Mutating a minibinder against flavodoxin

The starting design was a 76-residue minibinder lying across several surface loops of flavodoxin, a small bacterial electron carrier.

Target sequence: MKINIIYWSGTGNTQMMAEAIAQGAEEAGAEVAVIPVSEADPSKIDADVVILGCPAMGAENLEESEFGPFYDSVKDKLAGKKLALFGSYDWGDGEWMRTWQADAEEAGAVMLAEGLIVNNTPDDEGLEKCRSLGAKAAT

Starting binder sequence: QRRKSLFKGVTDKQFEDLMKYIKKKYKKTVERGDVENLEIFEFLYNSALEYEKTGSEKIRKEFLEAMDENQELFRP

Predicted structure:
């Protein structure tokens, strides 16, 4: 099973989540690639499972300079794709993730779980949730 | 300066949440003695208090502009 994790991260919080998800998926026996969105092209969604990560930016939007354009370029290919979403946030209560998940569902993605959110820097509990998501994606 | 306007289009609910967040950040800044960032957090804190008293859209606009001018402090 091949899993591609594609993410944007500003201060490193979402990157920590991506790496913990990768660890959980690898421990469950998946072949995993962890790809910063700046190094991704649309072909990177060609995997058995795709896991996308982006923190809540500004007014609770996806990051607009790199992640947004990538997501727009692949959104019409999400129909039937096994997908999970993750990210960190500083304020609010996760509205960006609810909006994002609804949009992915409308595009036809098969959501593996509720979008995973962590407030600020992931603590041990947050990282364990990330590893569990990765293990789930690998099964 | 080619800064993106990150805080454009916040709803009333989001602005209330943002003011609560700023009040918490300011109190921590004072508590820790972080003199480097004190001026901007004090400005935002006082602006939040005045907005709660007046409902001034000018104050709300200035608050959000100050956050955008200091985006590096508010990145997740």

Binder Q14, D17, L18 and Y21, all on the first helix, gathered around target W91, with Q14 also reaching target E60 and Y21 target D90. Binder L6, F7 and V10 lay along target G58 and A59, while the C-terminal P76 sat among target T11, P55, M57, Y89 and D90.

All structures and binding outcomes here were computed, and none was measured. Each step mutated the incumbent, the best binder up to that point, and was compared with it.

Step 1 made D17->M, where the aspartate had rested against target W91. With methionine in place, predicted binding rose, and the mutation was carried forward. The pose shifted, and M17 covered target G92 and D93 as well as W91. A flexible, nonpolar side chain probably suited the tryptophan better than a negative charge close to acidic residues.

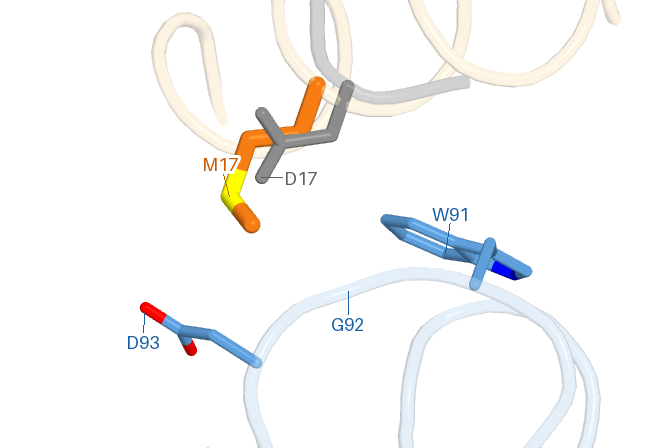
D17->M near target W91, G92 and D93, with the old side chain gray, the new one orange and target residues blue. These views use one predicted model apiece and draw its polar contacts as dashes; the text follows the consensus of the predictions, so the two can differ.

Step 2 tried Q14->K. The glutamine had hydrogen-bonded to target E60 and the A59 backbone, and leaned on W91. The mutation weakened predicted binding and was dropped. Lysine formed salt bridges with target E60 and E95, but binder V10 came off target A59. Exposed charge pairs may have been poor compensation for the shorter amide's fit.

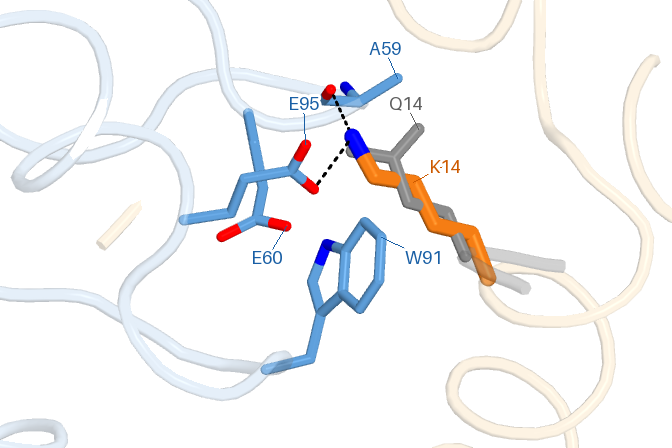
Q14->K near target A59, E60, W91 and E95.

Step 3 tried P76->Y. The proline had nestled against target P55, M57 and Y89, its backbone hydrogen-bonded to T11. This was a large loss for predicted binding. Tyrosine still bonded to target T11 and reached W8, but no longer lay against Y89. The site seemed to prefer proline's compact, rigid ring.

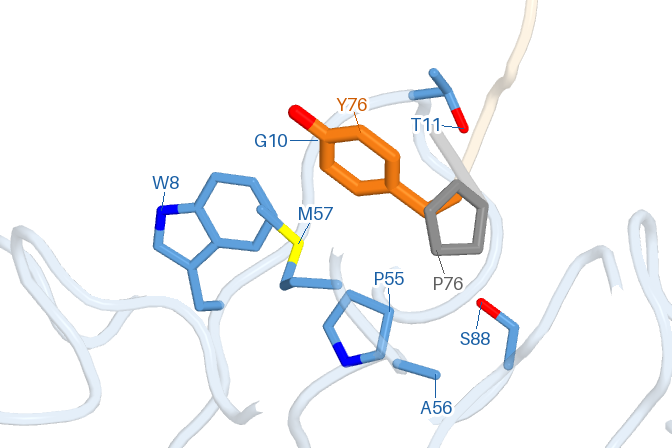
P76->Y near target W8, T11, P55 and M57.

Step 4 tried Y21->N, replacing a tyrosine that lay against target D90 and W91 and hydrogen-bonded to D90. With asparagine there, predicted binding fell sharply. The hydrogen bond and W91 contact survived, but the binder moved, pulling its L6 and F7 off target A59 and G58. The large ring probably set the pose in a way the hydrogen bond alone could not.

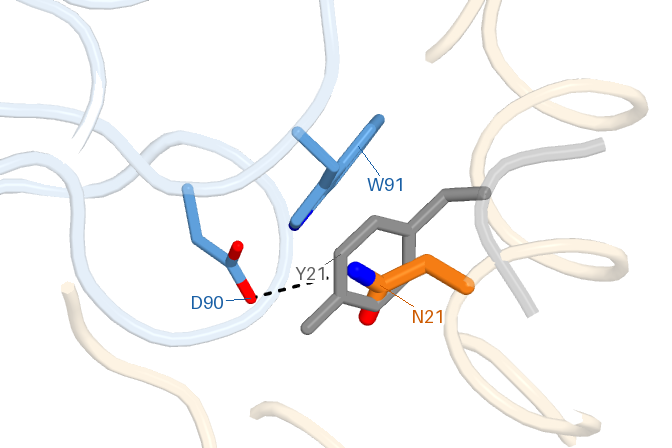
Y21->N near target D90 and W91.

Step 5 combined Q14->K and Y21->H, altering the residues that hydrogen-bonded to target E60 and D90. The pair weakened predicted binding. K14 formed salt bridges with target E60 and E95 but left W91, and H21 kept the bond to D90. Binder L6, F7 and V10 all lost their hold on target G58 and A59, which new polar contacts elsewhere apparently did not offset.

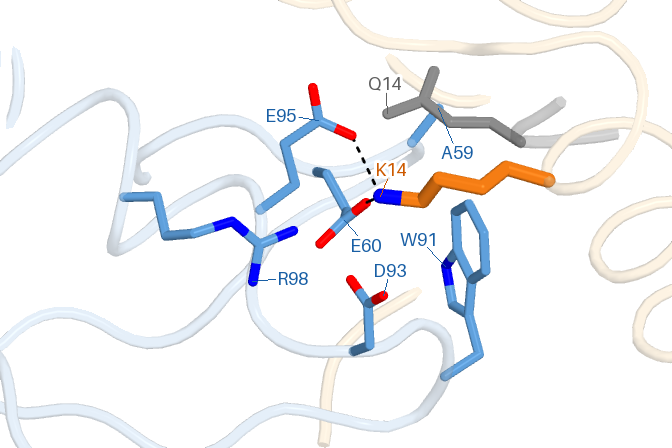
Q14->K in the double mutant, near target A59, E60, W91 and E95.

Step 6 tried F7->Q, where the phenylalanine had covered target G58 and W91. It was a loss for predicted binding. Glutamine hydrogen-bonded to the target A59 backbone, but the pose changed and binder L6, V10 and Q14 gave up their contacts with A59. The nonpolar ring had likely anchored this stretch.

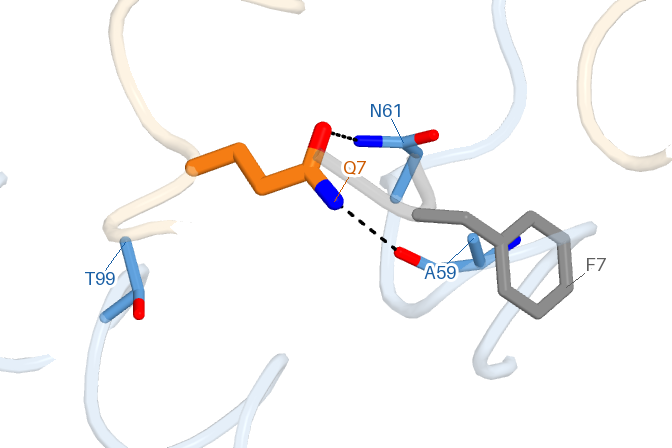
F7->Q near target A59, N61 and T99, with the old binder laid onto the new pose.

Step 7 tried P76->A, shrinking the residue held by target P55, M57 and Y89. With alanine at the terminus, predicted binding fell steeply. A76 kept the backbone bond to target T11 but sat against S88, Y89 and D90, away from P55 and M57, and the binder's N-terminal loop slipped as well. Since tyrosine had also fared badly, shape seemed to matter more than size alone.

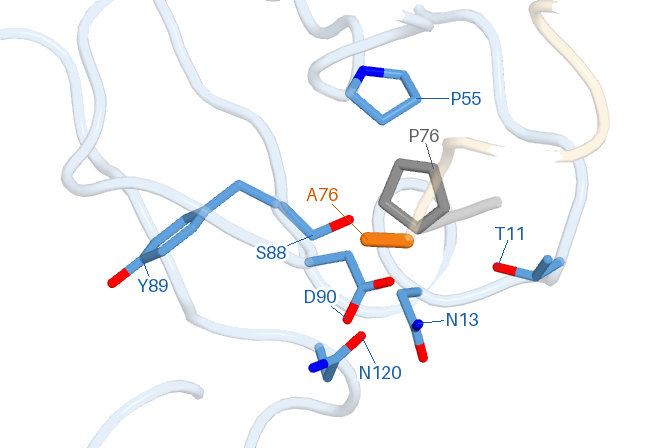
P76->A near target T11, P55, S88, Y89 and D90.

Step 8 paired F7->Q with Q14->M, replacing the ring on target G58 and W91 and the amide bonded to A59 and E60. Together they weakened predicted binding. Q7 found no lasting partner, M14 touched target E60 and W91 without hydrogen bonds, and binder M17 left W91 as the pose moved. F7->Q had already cost binding alone, so the methionine's share was unclear.

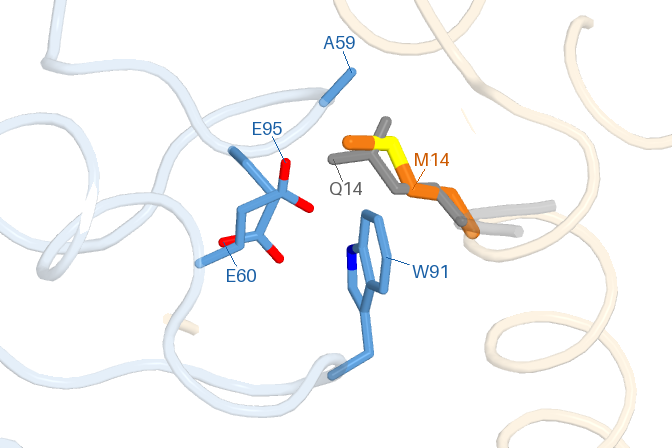
Q14->M in the double mutant, near target A59, E60, W91 and E95.

Step 9 combined R75->Y and P76->F. The arginine had only grazed target W8, G10 and T11, beside the well-seated proline. The combination was a loss for predicted binding. Both new rings merely brushed the target, and the backbone bond to target T11 was gone. Losing proline was a plausible cause, though the two mutations were not separated.

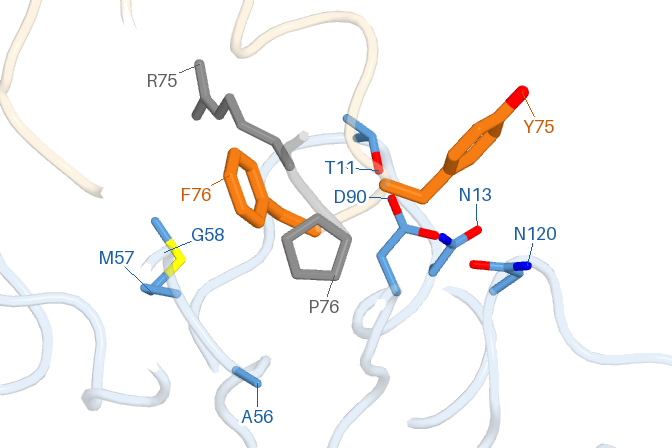
R75->Y and P76->F near target T11, N13, A56, M57 and D90.

Step 10 combined L18->H and P76->A, changing the leucine on target W91 and the proline on P55, M57 and Y89. With both in place, predicted binding dropped a long way. No reliable pose emerged, so contacts could not be read. P76->A had been very costly alone, leaving histidine's effect unknown.

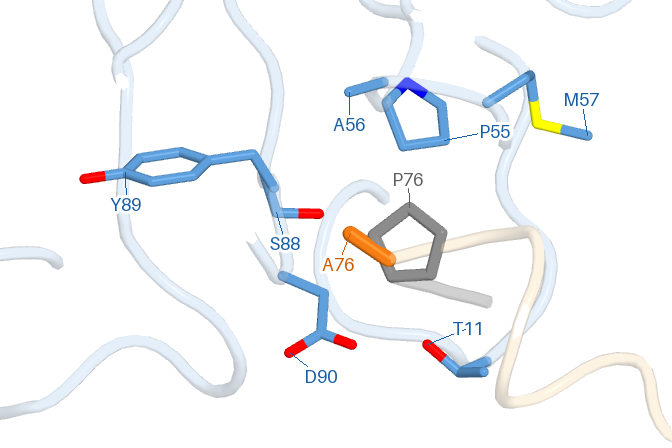
P76->A in the double mutant, near target T11, P55, M57 and Y89.

Step 11 tried L18->I, a swap between isomers at a position touching target W91. It greatly weakened predicted binding. Isoleucine still met W91, but the binder shifted and its L6, F7 and V10 came away from target G58 and A59. Branching nearer the backbone may have disturbed a close fit.

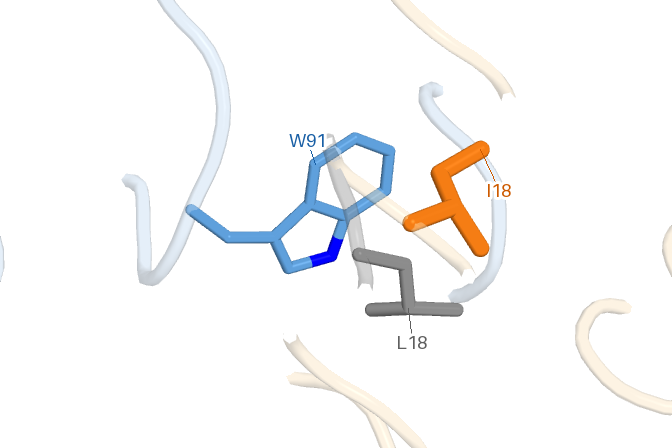
L18->I near target W91.

Step 12 tried L18->Y, giving the same W91 contact a larger, aromatic side chain. This was a heavy loss for predicted binding, and the binder's placement became uncertain. Taken with isoleucine, it suggested that the position needed leucine's particular shape.

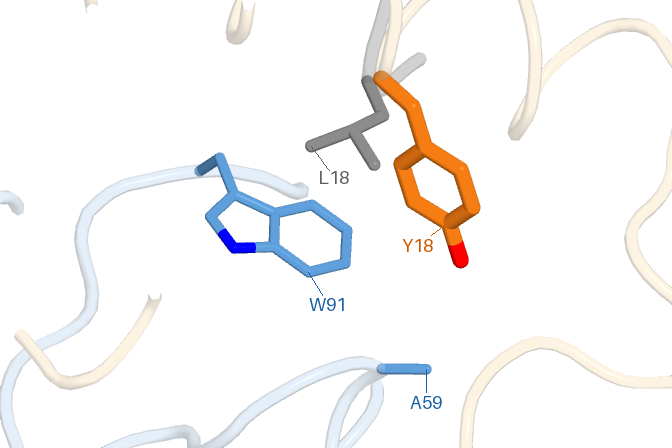
L18->Y near target A59 and W91.

Step 13 combined Y26->F on the first helix and N70->H on the third, neither of which had consistently touched the target. With both in place, predicted binding rose, and this design became the incumbent. The new residues also stayed clear of the target, so contacts did not explain the gain. An effect on the binder's own fold was possible, but neither mutation could be credited individually.

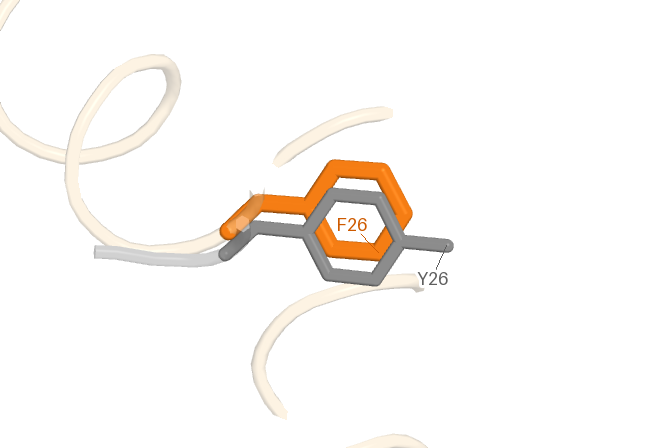
Y26->F in the double mutant, with no target residue close enough to draw.

Step 14 applied Q14->K to this incumbent, whose glutamine still touched target A59, E60 and W91. The mutation weakened predicted binding severely and was discarded. The salt bridges to target E60 and E95 returned, while binder F7 left W91 and V10 left A59. Again the longer, charged side chain appeared to unsettle nearby nonpolar contacts.

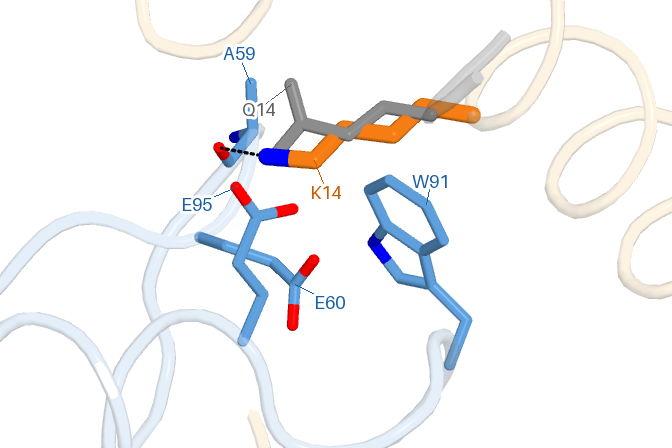
Q14->K near target A59, E60, W91 and E95.

Step 15 tried Y21->H alone, replacing the tyrosine on target D90 and W91. It was a large loss for predicted binding. Histidine kept the D90 hydrogen bond and the W91 contact, but the pose shifted, detaching binder L6 and F7 from target A59, G58 and W91. Like asparagine, it was probably too small to stand in for tyrosine.

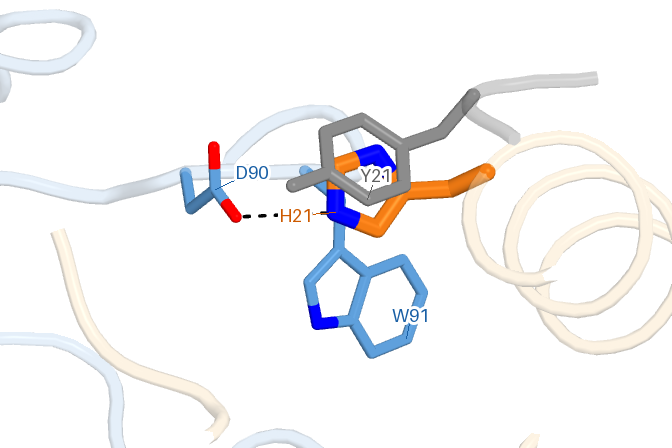
Y21->H near target D90 and W91.

Step 16 tried R75->L, where the arginine made only glancing contact with target T11 and D90. With leucine in place, predicted binding rose, and the mutation was kept. L75 also brushed target M57 and N120. A shorter nonpolar side chain may have suited the methionine nearby, but such faint contacts explained little.

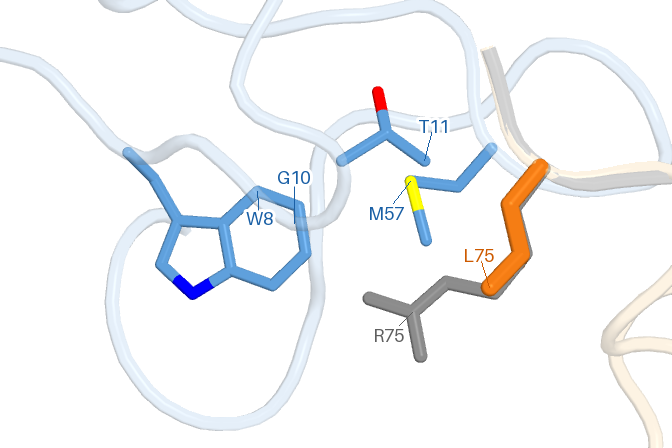
R75->L near target W8, G10, T11 and M57.

That design was the best overall. It carried D17->M, Y26->F, N70->H and R75->L, had a confidently modelled interface, and was predicted to bind far better than the start.

Final binder sequence: QRRKSLFKGVTDKQFEMLMKYIKKKFKKTVERGDVENLEIFEFLYNSALEYEKTGSEKIRKEFLEAMDEHQELFLP

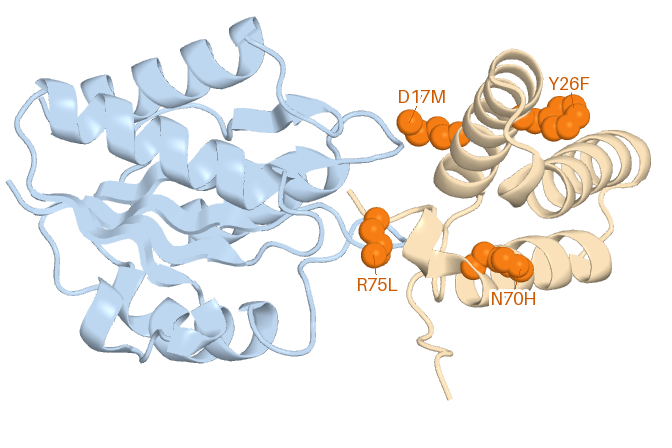
The final complex, with the target pale blue, the binder pale orange and side chains that differ from the start as orange spheres.

The predictions favored a binder that enclosed target W91 with phenylalanine at 7, glutamine at 14, methionine at 17, leucine at 18 and tyrosine at 21, with Q14 and Y21 also hydrogen-bonding to target E60 and D90. They favored keeping binder L6, F7 and V10 on target G58 and A59, and proline at 76 against target T11, P55, M57 and Y89. Outside that core, they preferred leucine to arginine at 75, and F26 with H70 as a pair. They disfavored lysine at 14 despite its salt bridges, glutamine at 7, smaller polar residues at 21, and every replacement tried for L18 or P76.